Researcher: The target is the methionine-rich copper-binding protein CopC from Solirubrobacter: MRKQVTTALAATAAVSAIVTATAFAHTEVKSTYPSKNQSVSKKLSKVTVTFSGQIRSGTIKVTGPSGTISSGKGGRDPRDVKRIAVPIKSSKKAGTYTAKWTMKAADGHTQSGTFKFKIK

The starting nanobody, numbered sequentially along its chain, is: QVQLQESGGGLVEAGGSLRLSCLGSGLFFRPKETGWFRQAPGKEREFVASIIKEFSTLNYADSVKGRFTISRDNAKNTVYLQMSSLKPEDTAVYYCAGRLSRRDIVWGQGTQVTVSS

Structure prediction before any mutation:
């Protein structure tokens, strides 16, 4: 509805700085299990991070009141090329746990991040 | 008005270190992702590293993984790129960029990094 009255006064230098929306295009976390701050039972058997795109590899380490409760480093889920997963030990205390994950995306970028959840 | 200002570039010998800073300014400047790109003479601008607020996510190009570390000081609204084990091929103009939304990216003016052999 509104007509622009912006004319060519300062167009020369600023135009070359236009950046496409794809400058930061890369894979991002889509979801986790457990979700951030989710409270789950002691029957928790694995922790996962699912990404928006295909990944090459990754790891998850889970630590908290019982020390490290992840078994091994984990890896890419054989059933889902967008997911990393790690098995969780059966013996663990209730409390707050931190998952620290790493990932190598199909495009060669390496990511890492963290989230917290609870075991009741 | 949102602006990014880089600092910390310069000349350094191979194997050396530099820390780049990206200061954000502007009322309500809250980028979802802030990062570094670089452009060497005759080459296209390439991604180096970024930090995403969600999940405290850090991203690195394969060529800098293990040598560069990105970090953020929220109180100072500043993102840092600690560069170590620098190589001549790291020579470039380094640009800070902030992603405000899916389509809105703010760029700094760039800072020159030159690594001599």
């Amino acid at each position: 509805m509104r007509k622009q009255v912006t004319t060519a006064l300062a167009a020369t230098a600023a135009v070359s700085a236009i950046v496409t929306a794809t400058a930061f295009a890369h894979t991002e976390v889509k979801s986790t299990y457990p979700s951030k701050n989710q409270s789950v039972s002691k029957k928790l058997s694995k922790v996962t991070v699912t990404f928006s795109g295909q990944i090459r590899s990754g790891t998850i380490k889970v630590t908290g009141p019982s020390g490290t409760i992840s078994s091994g480093k984990g890896g890419r889920d054989p059933r889902d090329v967008k997911r990393i997963a790690v098995p969780i030990k059966s013996s663990k205390k209730a409390g707050t746990y931190t998952a620290k994950w790493t990932m190598k995306a199909a495009d060669g970028h390496t990511q890492s991040g963290t989230f917290k959840f609870k075991i009741k | 008005q949102v602006q990014l200002q880089e600092s910390g570039g310069g000349l350094v010998e191979a194997g050396g270190s530099l820390r780049l800073s990206c200061l954000g300014s502007g009322l309500f400047f809250r980028p979802k992702e802030t990062g570094w790109f670089r452009q060497a003479p005759g080459k296209e601008r390439e991604f180096v590293a970024s930090i995403i607020k969600e999940f405290s996510t850090l991203n690195y190009a394969d060529s800098v993984k293990g040598r560069f570390t990105i970090s953020r000081d929220n109180a100072k609204n500043t993102v840092y790129l600690q560069m170590s084990s620098l190589k001549p091929e790291d020579t470039a103009v380094y640009y800070c960029a902030g992603r405000l939304s899916r389509r809105d990216i703010v760029w700094g003016q760039g800072t020159q990094v030159t690594v001599s052999s």

Modeller: Every structure and effect on binding here comes from computation rather than experiment.

Researcher: What happens with I52A and L58T in the binder's CDR2?

Modeller: The pair is predicted to be highly damaging. In the starting design, our template, I52 rests against target E28, and L58 shares a backbone hydrogen bond with target S112. The mutant cannot be placed reliably, so its contacts are unknown.

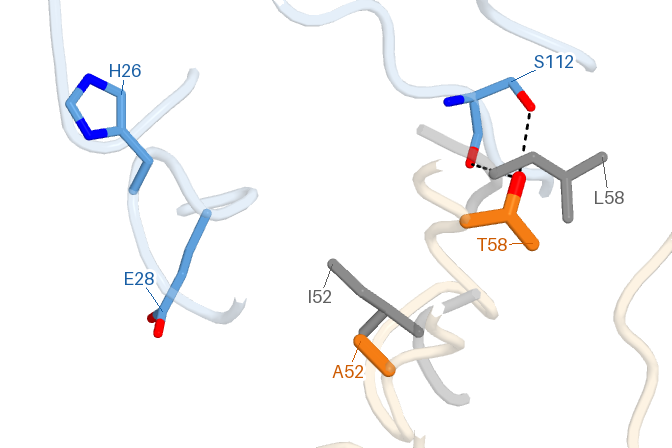
Binder I52A and L58T near target H26, E28 and S112, with old side chains gray, new ones orange and target residues blue. Only one of the repeated predictions is pictured each time, with dashes for its possible hydrogen bonds; a bond that most other predictions lack is treated as absent in the text.

Researcher: And L58A alone?

Modeller: It is strongly disfavored by the calculation, with no dependable pose. Alanine could make the same backbone bond to target S112, so leucine's side chain may help hold this stretch in shape.

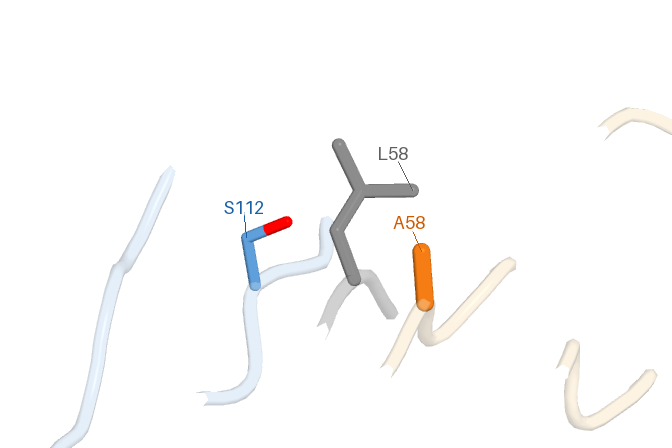
Binder L58A beside target S112.

Researcher: What about R99I in CDR3?

Modeller: That is predicted to be very harmful. Isoleucine still meets target F24, but arginine's salt bridge to target E28 disappears. Binder I52 also loses E28, while binder I105 gains target T20. The charge pair probably supplies something hydrophobic contact cannot replace.

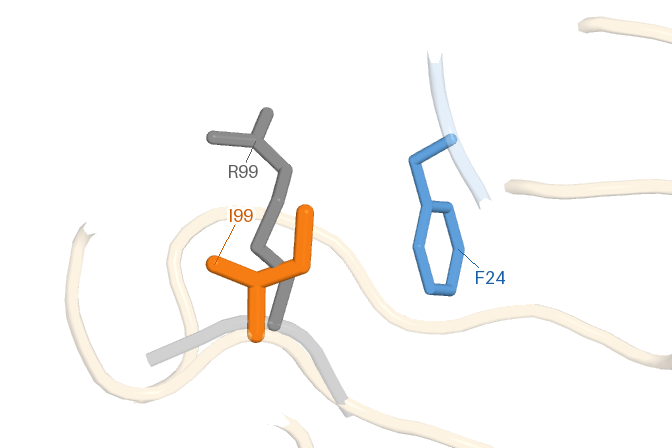
Binder R99I near target F24, with the old binder laid onto the new pose.

Researcher: How do F55Y and S56G fare in CDR2?

Modeller: Together they are predicted to be deleterious. Tyrosine keeps phenylalanine's contacts with target V29, T32, K36 and F115, and its backbone bond to T114. Binder residue 56 still grazes target S112 and G113, but no longer T114. Glycine may loosen the loop, though its effect is not isolated.

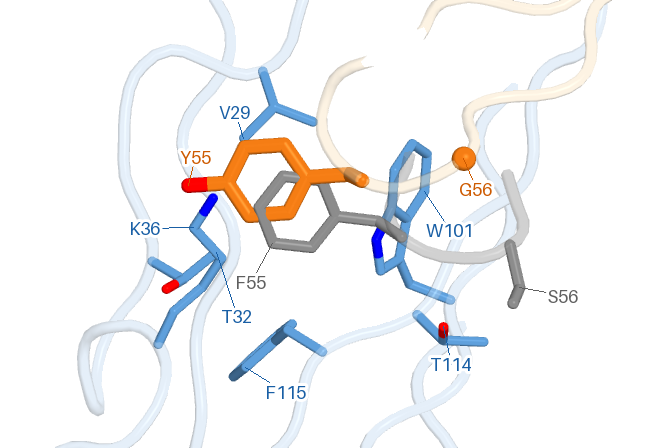
Binder F55Y and S56G among target V29, T32, K36, T114 and F115.

Researcher: Suppose F55Y comes with R102P in CDR3.

Modeller: This mutant is predicted to be beneficial and becomes the template. Y55 again preserves the ring's contacts, while proline gives up arginine's glancing touch on target A21. The contacts don't explain the gain, and neither replacement can take sole credit.

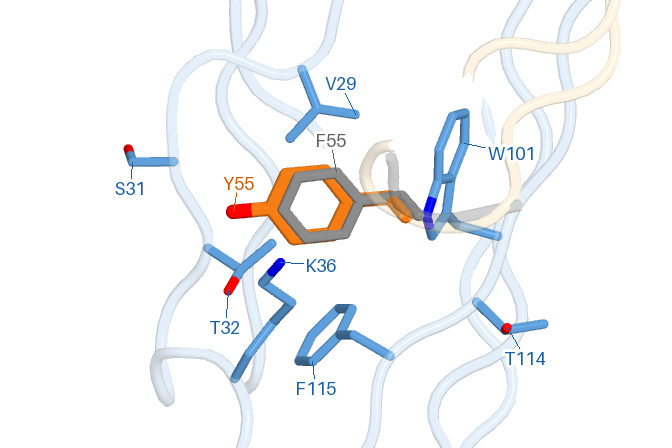
Binder F55Y among target V29, T32, K36, T114 and F115.

Researcher: What of E33W in CDR1 with Y55L?

Modeller: They are predicted to be severely deleterious, and the pose is uncertain. In the template, E33 lies against target F24, near the like-charged target E28. Tryptophan might crowd that spot, or leucine might fill the binder tyrosine's site poorly.

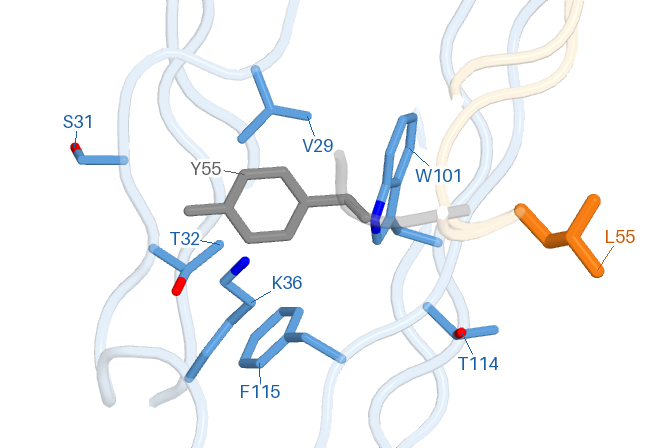
Binder Y55L near target V29, T32, K36 and F115, with the mutant laid onto the earlier design's pose.

Researcher: And Y55Q with R99D?

Modeller: This combination is heavily disfavored by the calculation, which finds no convincing arrangement. It removes the binder's aromatic ring and puts a negative charge where arginine pairs with target E28. Either could be responsible.

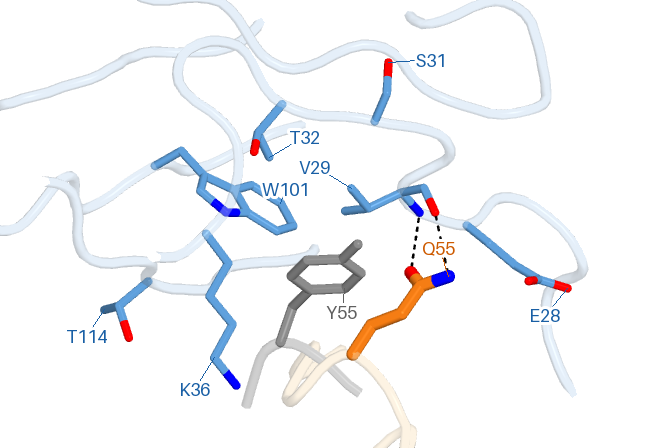
Binder Y55Q near target E28, V29, T32 and K36.

Researcher: What does S56K do?

Modeller: It is predicted to be advantageous, so K56 joins Y55 and P102 in the template. Like serine, lysine only brushes target S112, G113 and T114, so no new contact accounts for the improvement.

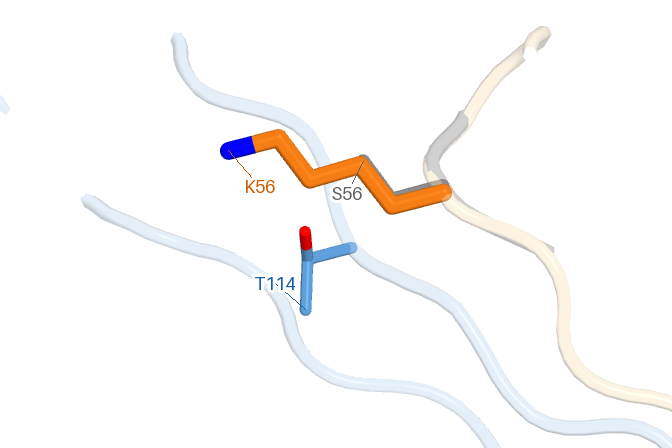
Binder S56K beside target T114.

Researcher: How about I52L with Y55I?

Modeller: These replacements are predicted to be very damaging, leaving no trustworthy pose. Leucine changes the branching of the side chain against target E28, and isoleucine removes the flat ring beside target V29 and F115. Hydrophobicity alone seems insufficient at one or both positions.

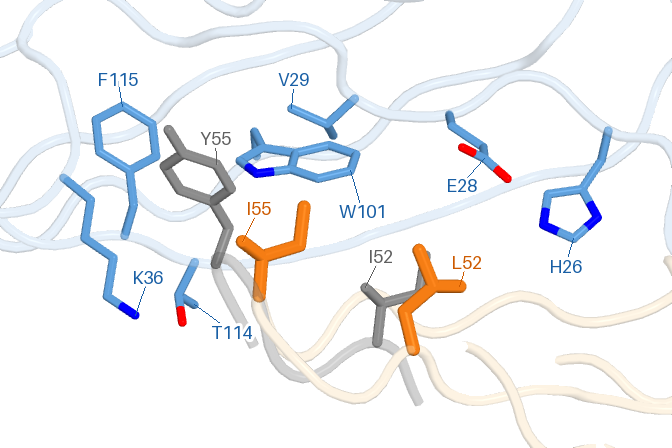
Binder I52L and Y55I near target H26, E28, V29 and F115.

Researcher: And K56L with G98W in CDR3?

Modeller: The mutant is predicted to be harmful. Residue 56 still skims target S112 through T114, and tryptophan, despite its bulk, touches target F24 only lightly, as glycine does. These contacts leave the cause unresolved.

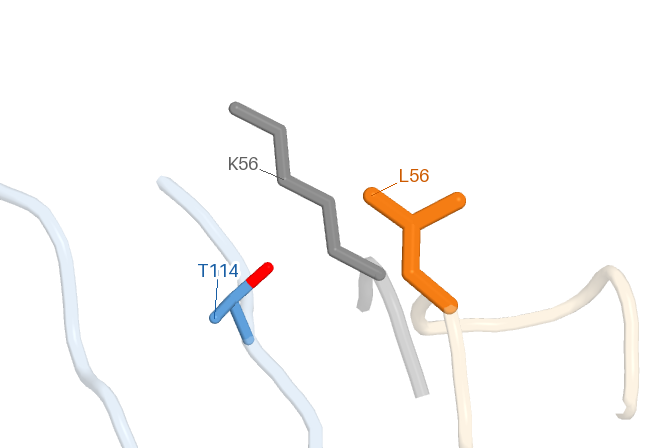
Binder K56L beside target T114.

Researcher: Does E54D in CDR2 matter?

Modeller: It is disfavored by the calculation. Both acids form a salt bridge with target K36. Aspartate is one carbon shorter, so it may reach the lysine with poorer geometry.

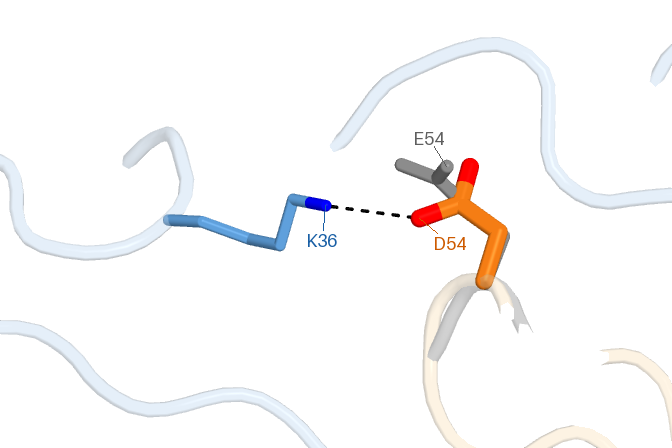
Binder E54D beside target K36.

Researcher: What about E33I?

Modeller: It is predicted to be highly deleterious. Isoleucine keeps contact with target F24 and removes the like charge near target E28, but loses the hydrogen bond to target H26. Binder I52, D62 and K65 also lose their respective target partners, E28, K104 and T110. Glutamate's hydrogen bond may help seat the whole binder.

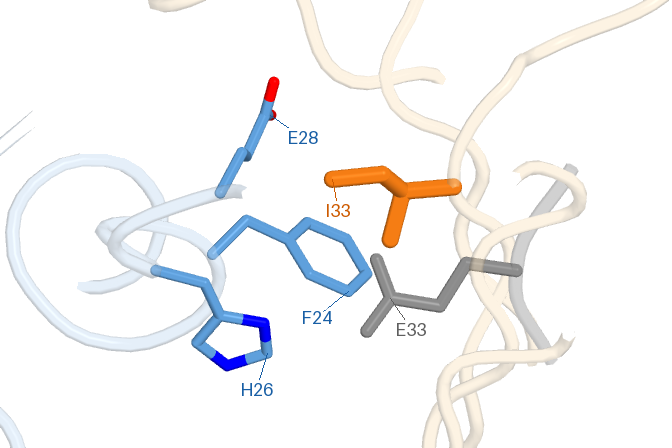
Binder E33I among target F24, H26 and E28.

Researcher: How do A97F and I105P fare in CDR3?

Modeller: Jointly they are predicted to be damaging. Both positions stay against target F24, and binder W107 now reaches it too, so added contact is no guarantee of improvement. Phenylalanine's bulk or proline's rigid backbone might strain the loop.

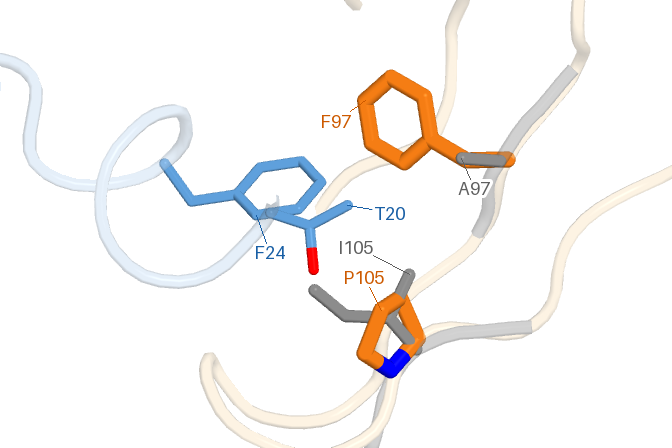
Binder A97F and I105P near target T20 and F24, with the old binder laid onto the new pose.

Researcher: And Y55L with R99N?

Modeller: That pairing is predicted to be severely harmful, and its placement is unreliable. Neutral asparagine cannot form a salt bridge with target E28, and leucine lacks tyrosine's broad face, but their effects cannot be separated.

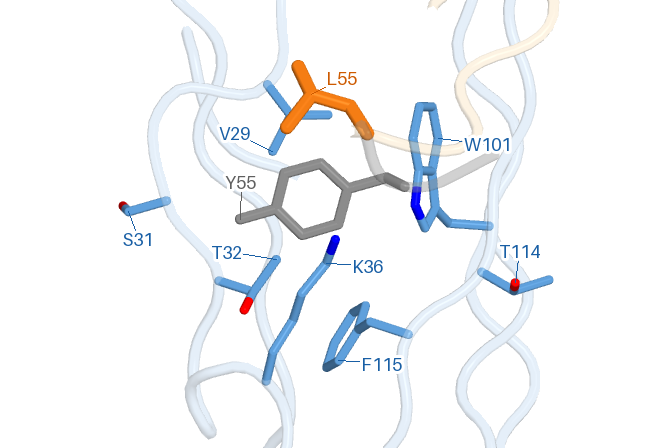
Binder Y55L among target V29, T32, K36 and F115.

Researcher: What happens with N59W in CDR2?

Modeller: It is strongly disfavored by the calculation. Asparagine nestles against target H26 and Q111 and hydrogen-bonds to the latter. Tryptophan yields no credible pose, plausibly because it is too large for that space.

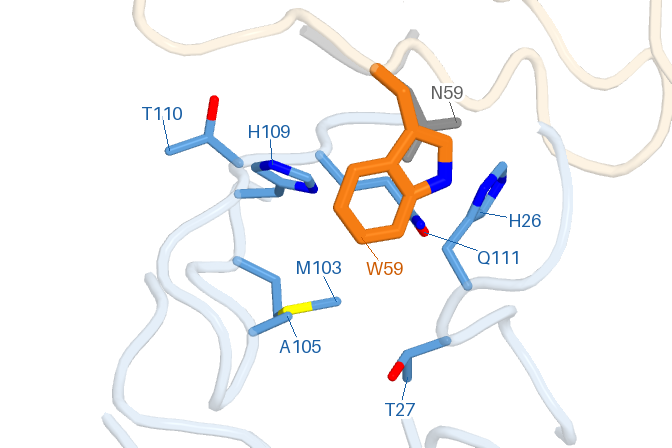
Binder N59W near target H26, T27, H109 and Q111.

Researcher: What about L58Q?

Modeller: This replacement is predicted to be deleterious, although the backbone bond to target S112 survives. Glutamine retains a pose where alanine does not, suggesting that a longer side chain supplies part of leucine's support.

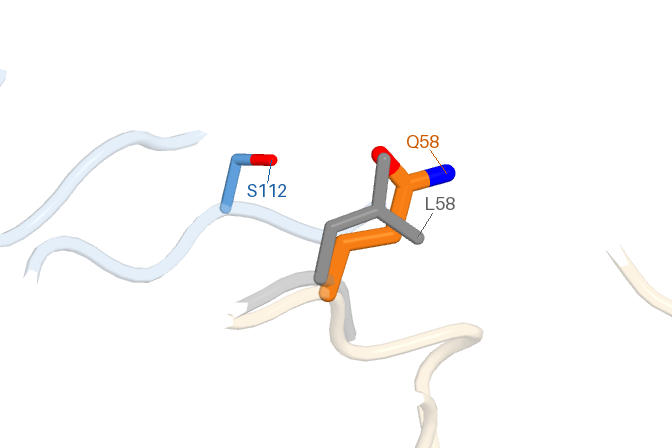
Binder L58Q beside target S112.

Researcher: And N59Y?

Modeller: It is predicted to be highly damaging. Tyrosine keeps asparagine's contacts and adds a hydrogen bond to the backbone of target T27. However, the binder's framework loses F47's contact with target H109, Y60's backbone bond to target T110 and D62's salt bridge to target K104. The larger ring probably pushes that region away.

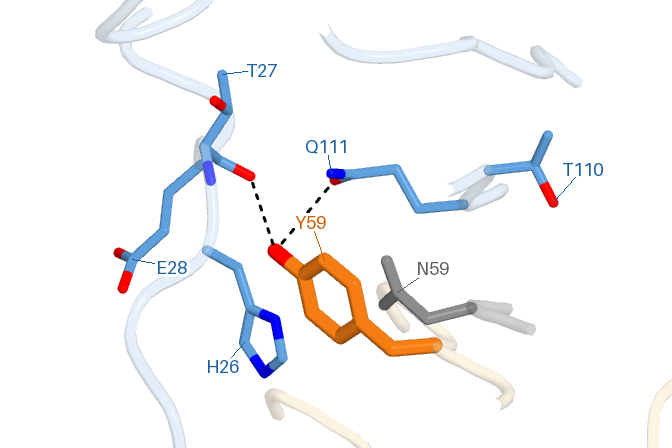
Binder N59Y among target H26, T27, T110 and Q111.

Researcher: Which design is best overall?

Modeller: The predictions favor the template carrying F55Y, S56K and R102P: QVQLQESGGGLVEAGGSLRLSCLGSGLFFRPKETGWFRQAPGKEREFVASIIKEYKTLNYADSVKGRFTISRDNAKNTVYLQMSSLKPEDTAVYYCAGRLSPRDIVWGQGTQVTVSS

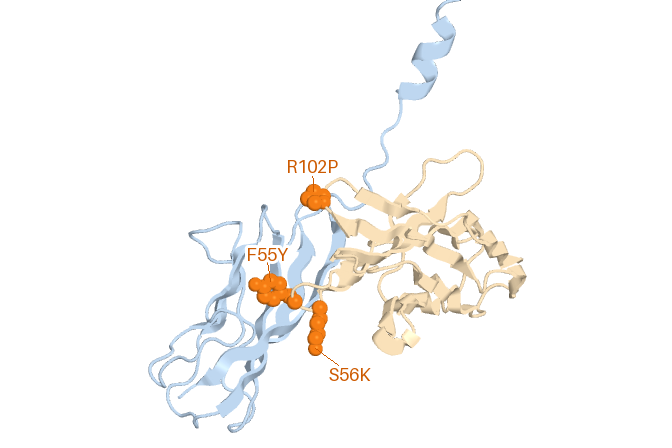
The whole final complex, with the target pale blue, the binder pale orange and the F55Y, S56K and R102P side chains as orange spheres.

Researcher: So what does this target want from a binder?

Modeller: The predictions favor backbone pairing along a target strand, with binder Y55, L58 and Y60 bonded to target T114, S112 and T110. In that stretch of the binder they prefer leucine at 58, compact asparagine at 59 and lysine over serine at 56. An aromatic ring at 55 also appears favored, though every mutant lacking it has a second replacement.

Target F24 is surrounded by binder E33, F37, S50, A97, R99 and I105. Polar partners seem to matter alongside that packing: the calculation prefers binder E33 for target H26, binder R99 for target E28, and glutamate over aspartate at binder position 54 for target K36.

The predictions argue against large aromatics at binder position 59, trimming 58 to alanine, and trading the charged side chains at 33 or 99 for isoleucine, even when contact with target F24 is preserved.